Designing a minibinder against PdeM

Our target is PdeM, a ligase-associated DNA damage response endonuclease. The site we are looking at is a set of strands and their adjoining loops, where hydrophobic side chains lie alongside polar and charged ones.

Here is the target sequence, which may be one domain of the protein: MIERIEIKGQNFSLHPSGVMFWEEKQMLLISDVHLGKISHFRKYGSAVPQNAIAQNFERLSEVVDYFQPSRICFLGDLFHSSLNLEWDLFENWMQDISAQVMLVIGNHDIISELKYEALRIRIFPELIIDDFLLTHHPEEREEHYNICGHLHPGYKLNGVGRQQLKLRCFYKSDVQMILPAFGEFTGNYWIRPNVGDRVYAITKKEVILVY

And here is the starting binder, 75 residues with three helices: EDEDEDEDEDEARLERIWREGTPAVFEELRRLAEAGDERGFVRLYAAFLQAVGAFLPEEMRARFQERFQEDLGAQ

Backbone model:
């Protein structure tokens, strides 16, 4: 189940996959995909499922098919490491994408801009669209509401007997919306929200307001 | 003042909910956790807190949620 919210008079859909859809702009916002991270873990002997790489692209295709966006904006950390098997798979994936694709990068992205441009991906240090500032890192700016990633927000709910439920989340405040990491096998930053903040936790198939 | 009376009514309502409503919610949350029903647990948790918080100031809602989380963890 998708959660719908309003920010600065604009309508956004929060999807259980961790993506956010901006209705007025027909723009799909996706943060921290981390392509290449699974190959990295396997190289160092981690127990990662064999089909995990294919699942990331299946998840990407599913949300693109669901929202039918005219634009896709990646909010940084699209790739974890330099060129790898996932790059070749990403090239093939892009051949089926009709949306305009943009990447907002931080100072730490390591793949050449020329490689992205060859795939018809426009690269920006930040994007300002109407009242919104799109960045990789959280960045407060007086005249714009920030939409960003990087933090990999998660939220802990106390269960019975000192058990904790640990959930990825969208973290919203008066000045910014921080998306969860899209990529699997990422660590989370466990947020401690302030009064007035909102936390939208992700369960298997639902986005639920829990704070 | 009128604001003081509104706060007293909110405090009284909150304590009534805590005393009379919360125990039944704790029992159902325990049952869902023991059954491994993560989705049902989060849904009930959120629904209860939204219902309690609908007419409370943000500070009181946050204080109630903090207390709720602490007591649930002590179960």
């Amino acid at each position: 189940m998708i959660e719908r919210i309003e920010i600065k008079g604009q309508n956004f859909s929060l999807h259980p996959s961790g993506v956010m859809f901006w209705e007025e702009k027909q723009m799909l916002l996706i943060s921290d995909v981390h392509l290449g991270k699974i190959s990295h873990f396997r190289k160092y002997g981690s127990a990662v499922p064999q089909n995990a790489i294919a699942q990331n692209f299946e998840r990407l295709s599913e949300v693109v098919d669901y929202f039918q966006p005219s634009r896709i904006c990646f909010l940084g950390d699209l790739f974890h490491s330099s060129l790898n098997l996932e790059w070749d798979l990403f090239e093939n994936w892009m051949q089926d994408i009709s949306a305009q694709v943009m990447l907002v990068i931080g100072n730490h992205d390591i793949i050449s801009e020329l490689k992205y441009e060859a795939l018809r991906i426009r690269i920006f240090p930040e994007l300002i669209i109407d009242d919104f500032l799109l960045t990789h890192h959280p960045e407060e700016r007086e005249e714009h509401y920030n939409i960003c990633g990087h933090l990999h927000p998660g939220y802990k709910l106390n269960g019975v007997g000192r058990q904790q439920l640990k959930l990825r989340c969208f973290y919203k405040s008066d000045v910014q919306m921080i998306l969860p990491a899209f990529g699997e096998f990422t660590g989370n930053y466990w947020i401690r929200p302030n009064v007035g903040d909102r936390v939208y936790a992700i369960t298997k198939k639902e986005v639920i307001l829990v704070y | 003042e009128d604001e003081d009376e509104d706060e007293d009514e909110d405090e009284a309502r909150l304590e009534r909910i805590w005393r009379e409503g919360t125990p039944a919610v704790f029992e159902e949350l325990r049952r869902l956790a023991e059954a491994g029903d993560e989705r049902g647990f989060v849904r009930l948790y959120a629904a209860f807190l939204q219902a309690v918080g609908a007419f409370l100031p943000e500070e009181m809602r946050a204080r109630f949620q903090e207390r709720f989380q602490e007591d649930l963890g002590a179960q």

Every structure and binding outcome that follows is a computational prediction, and none comes from an assay. We compare each mutant with the baseline, meaning the best design up to that point.

We begin with G73A, in the binder's third helix, where Gly73 only grazes the target's Asn158, Gly159, Gly161 and Arg162. With this substitution, the binder is predicted to bind about as before. The new methyl group rests against Asn158, and the binder's Gln69 adds a hydrogen bond to that residue, but apparently to little effect. The baseline stays.

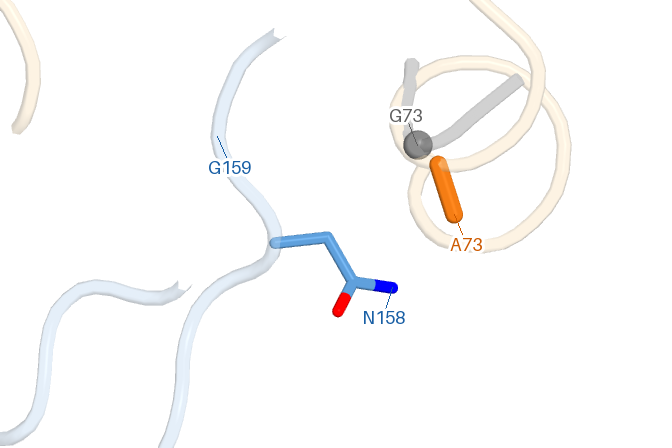
G73A near the target's Asn158 and Gly159, with the old residue in gray, the new side chain in orange and target residues in blue. The close-ups each come from a single predicted structure, whose polar contacts are dashed; the discussion ignores those that don't recur across predictions.

In the same helix, E58R replaces a glutamate that forms a salt bridge with the target's Arg198. Were the binder to take it on, the predicted result would be weaker binding. Arg58 does lie against the target's Val195 and Gly196, but that probably cannot repay the loss of the charge pair. We keep Glu58.

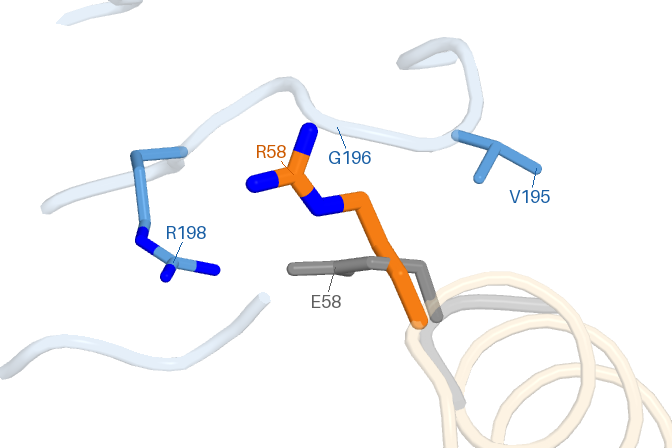
E58R with the target's Val195, Gly196 and Arg198.

R39H takes us to the second helix, where Arg39 leans on the target's Glu206 and forms a salt bridge with it. This substitution is predicted to benefit binding. His39 gives up the bridge but touches the target's Thr203 and Lys205 as well as Glu206. A compact ring may fit this loop better, and it avoids a full positive charge near Lys205. This mutant becomes the baseline.

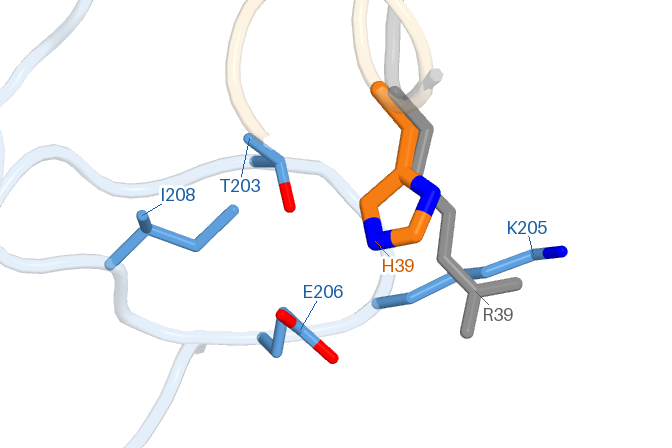
R39H with the target's Thr203, Lys205, Glu206 and Ile208.

Now consider R61D, in the third helix. Arg61 sits near the target's Arg198, one positive charge beside another. If we introduce aspartate, we see much looser predicted binding. Asp61 finds no lasting partner, and although the binder's Gln50 gains a hydrogen bond, its Glu58 loses the bridge to Arg198 and its Gln65 loses a bond to the backbone of the target's Val210. The charge reversal seems to unsettle the neighboring contacts, so Arg61 stays.

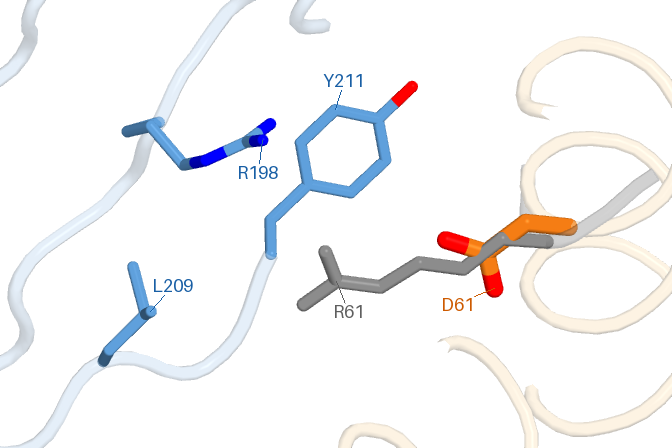
R61D with the target's Arg198, Leu209 and Tyr211.

E34R reverses a charge in the first helix, where Glu34 has no consistent contact with the target. Carrying it, the binder is expected to bind about as readily as before. Arg34 just brushes the target's Val160, and the binder's Gln65 picks up a hydrogen bond to the target's Tyr155. Position 34 is probably too peripheral to matter much, and we leave it alone.

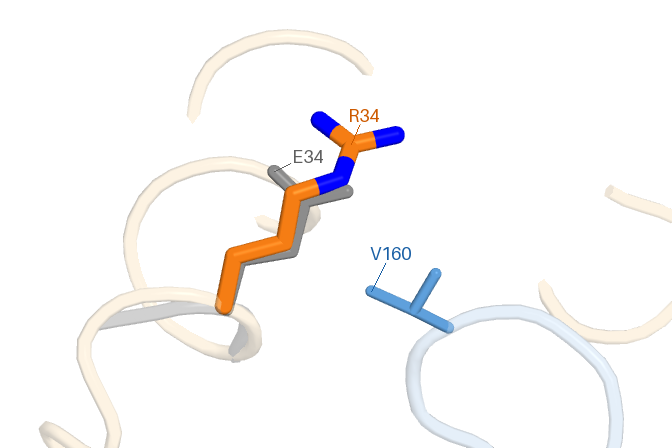
E34R with the target's Val160.

Also in the first helix, L14S swaps a leucine that makes no lasting target contact for a small polar residue. Were the binder to adopt it, we would expect improved binding. Ser14 does not engage the target either. The bond from the binder's Gln65 to the target's Tyr155 appears again, but it brought no gain in the previous mutant, so the contacts do not explain this result. L14S joins the baseline.

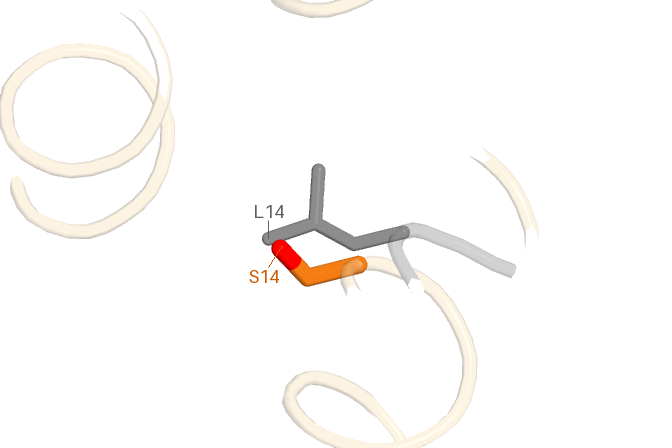
L14S, with no target residue near enough to be drawn.

Back in the second helix, R43Y replaces an arginine that forms a salt bridge with the target's Glu206. Applied to this binder, it is predicted to be detrimental. Tyr43 settles against the target's Ile208, but the charge pair was likely worth more, perhaps because position 39 no longer supplies one. We retain Arg43.

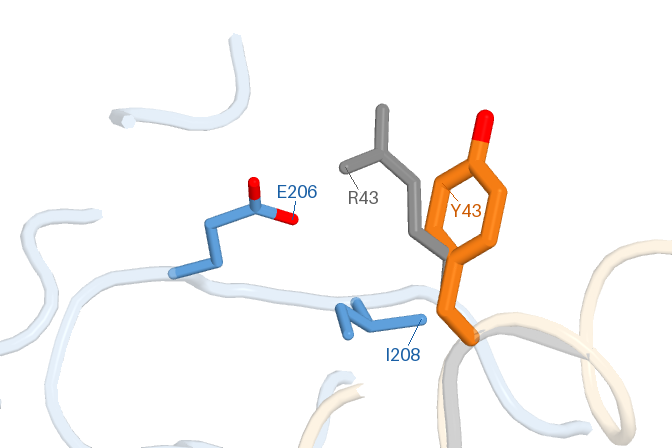
R43Y with the target's Glu206 and Ile208.

Q65Y changes a third-helix glutamine that hydrogen-bonds to the target's Tyr155 and Val210 backbone while resting on its Tyr211. If we put tyrosine here, predicted binding becomes far looser. Tyr65 still touches Tyr211, but both hydrogen bonds are gone. The slim, flexible amide seems to reach polar partners that a rigid ring cannot, and Gln65 stays.

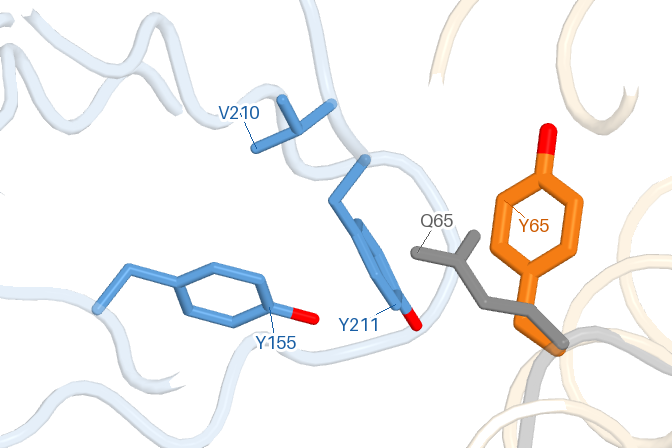
Q65Y with the target's Tyr155, Val210 and Tyr211.

Next comes A46K+E58N+Q75R. Ala46, in the second helix, sits against the target's Val210. Glu58 touches the target's Val195, bonds to its Gly196 backbone and pairs with its Arg198, while Gln75, at the binder's tail, skims the target's Val160 and Gly161. So altered, the binder is predicted to bind far less readily, and it cannot be placed reliably on the target. Crowding by lysine and loss of the salt bridge are both plausible causes, but we cannot separate the three substitutions. None is kept.

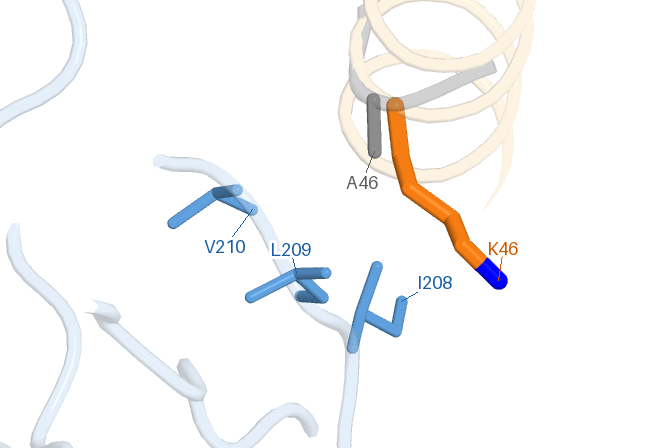
A46K with the target's Ile208, Leu209 and Val210.

Y45G removes a second-helix aromatic ring that lies on the target's Leu157. Were the binder to take this on, the result would be a large loss of predicted binding. No dependable bound arrangement emerges. Glycine probably leaves a gap over the leucine and may loosen the helix too. We keep Tyr45.

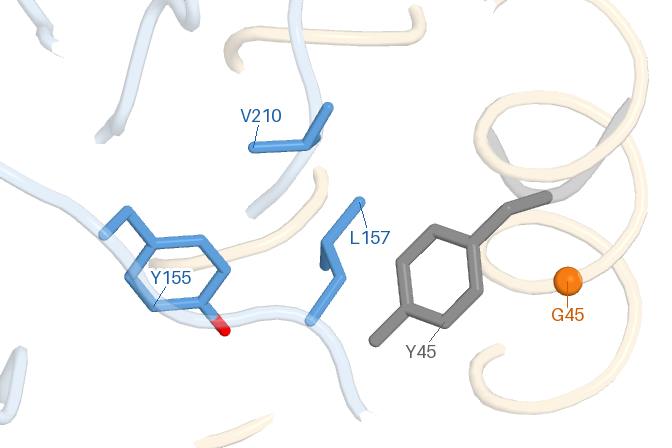
Y45G laid onto the baseline's pose, with the target's Tyr155, Leu157 and Val210.

E70Q removes a charge from the third helix, where Glu70 has only glancing contact with the target's Asn158. It is predicted to be neutral for binding. Gln70 touches Asn158 just as lightly, suggesting that the charge matters little here. The baseline is unchanged.

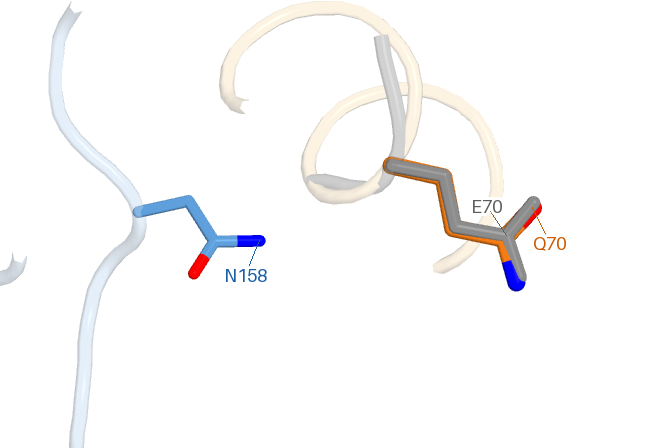
E70Q with the target's Asn158.

Now take A46G+L49M+G73A. In the second helix, Ala46 rests on the target's Val210 and Leu49 has no regular target contact, while Gly73 grazes the stretch around the target's Asn158. If we introduce all three, we see tighter predicted binding. Gly46 only skims the target's Ile208, Leu209 and Val210, Met49 has no lasting partner, and Ala73 meets Asn158. Elsewhere, the binder's Tyr45, Gln50 and Gln69 gain packing against Val210, Leu209 and Asn158, respectively. Losing the methyl at position 46 may let the helix sit closer. Still, G73A alone was neutral on an earlier baseline and the other two are never tried alone, so the credit belongs to the group. We carry all three forward.

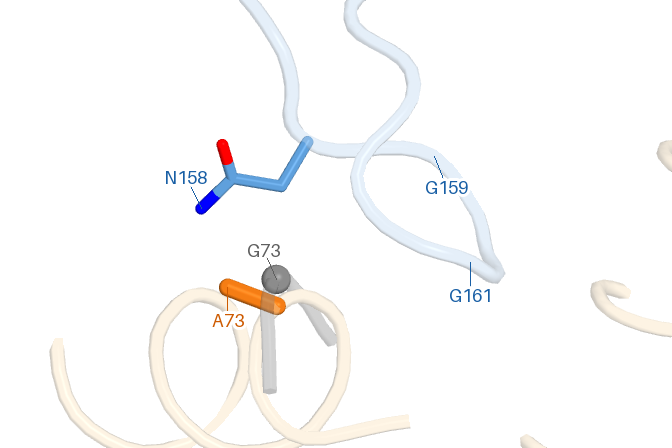
G73A with the target's Asn158, Gly159 and Gly161.

V42R alters a second-helix valine nestled among the target's Leu157, Leu167, Thr203 and Ile208. With arginine there, the binder is predicted to bind much less readily, and its position on the target becomes uncertain. This largely hydrophobic pocket probably has neither the room nor the polarity for a long, charged side chain. Val42 stays.

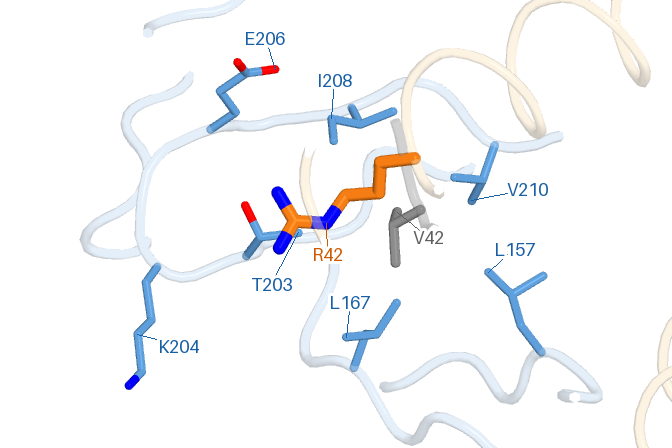
V42R laid onto the baseline's pose, with target residues including Leu157, Leu167, Thr203 and Ile208.

G46Y puts a ring where the binder's glycine lightly touches the target's Ile208, Leu209 and Val210. Were we to make this substitution, we would expect a large loss of binding. There is no trustworthy bound structure to inspect, but the second helix likely passes too close to this strand to fit a bulky residue, which would also agree with the earlier mutant containing A46K. We keep Gly46.

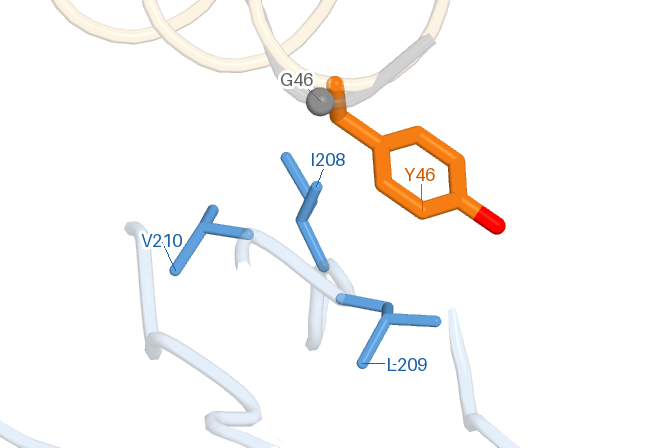
G46Y with the target's Ile208, Leu209 and Val210.

Q69I changes a third-helix glutamine that lies against the target's Leu157 and Asn158 and hydrogen-bonds with the latter, including its backbone. Applied to this binder, it is predicted to harm binding. Ile69 still touches Asn158 but loses the hydrogen bonds and the Leu157 contact, which suggests that the amide anchors this part of the helix. Gln69 stays.

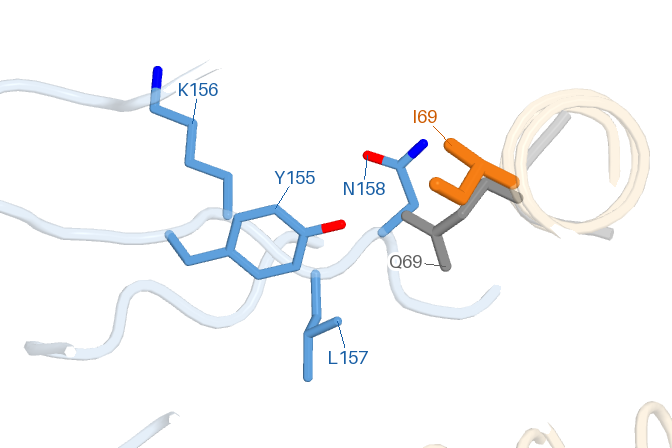
Q69I with the target's Tyr155, Lys156, Leu157 and Asn158.

Our best design therefore carries L14S+R39H+A46G+L49M+G73A. It is predicted to bind far better than the starting binder, and its interface is modelled with confidence.

Here is its sequence: EDEDEDEDEDEARSERIWREGTPAVFEELRRLAEAGDEHGFVRLYGAFMQAVGAFLPEEMRARFQERFQEDLAAQ

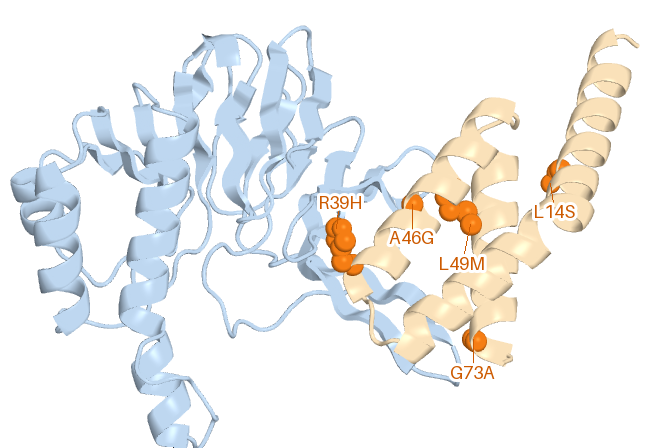
The whole final complex, with the target in pale blue, the binder in pale orange and side chains that differ from the start as orange spheres.

So what does this target want from a binder? On the second helix, the predictions favor a hydrophobic center: a compact valine at position 42 among the target's Leu157, Leu167 and Ile208, and an aromatic ring at 45 over its Leu157 and Val210. Beside these, they favor a very small residue at 46, histidine at 39, and arginine at 43 to pair with the target's Glu206.

On the third helix they favor polar partners: glutamate at 58 for the target's Arg198, and glutamines at 65 and 69 to hydrogen-bond with the backbone of its strands. They also prefer arginine to aspartate at 61, despite the like charge nearby, and serine to leucine at 14, away from the interface. What they warn against is charge and bulk at 42, a large residue at 46, stripping the ring from 45, and trading the polar bonds at 43, 58, 65 or 69 for packing alone.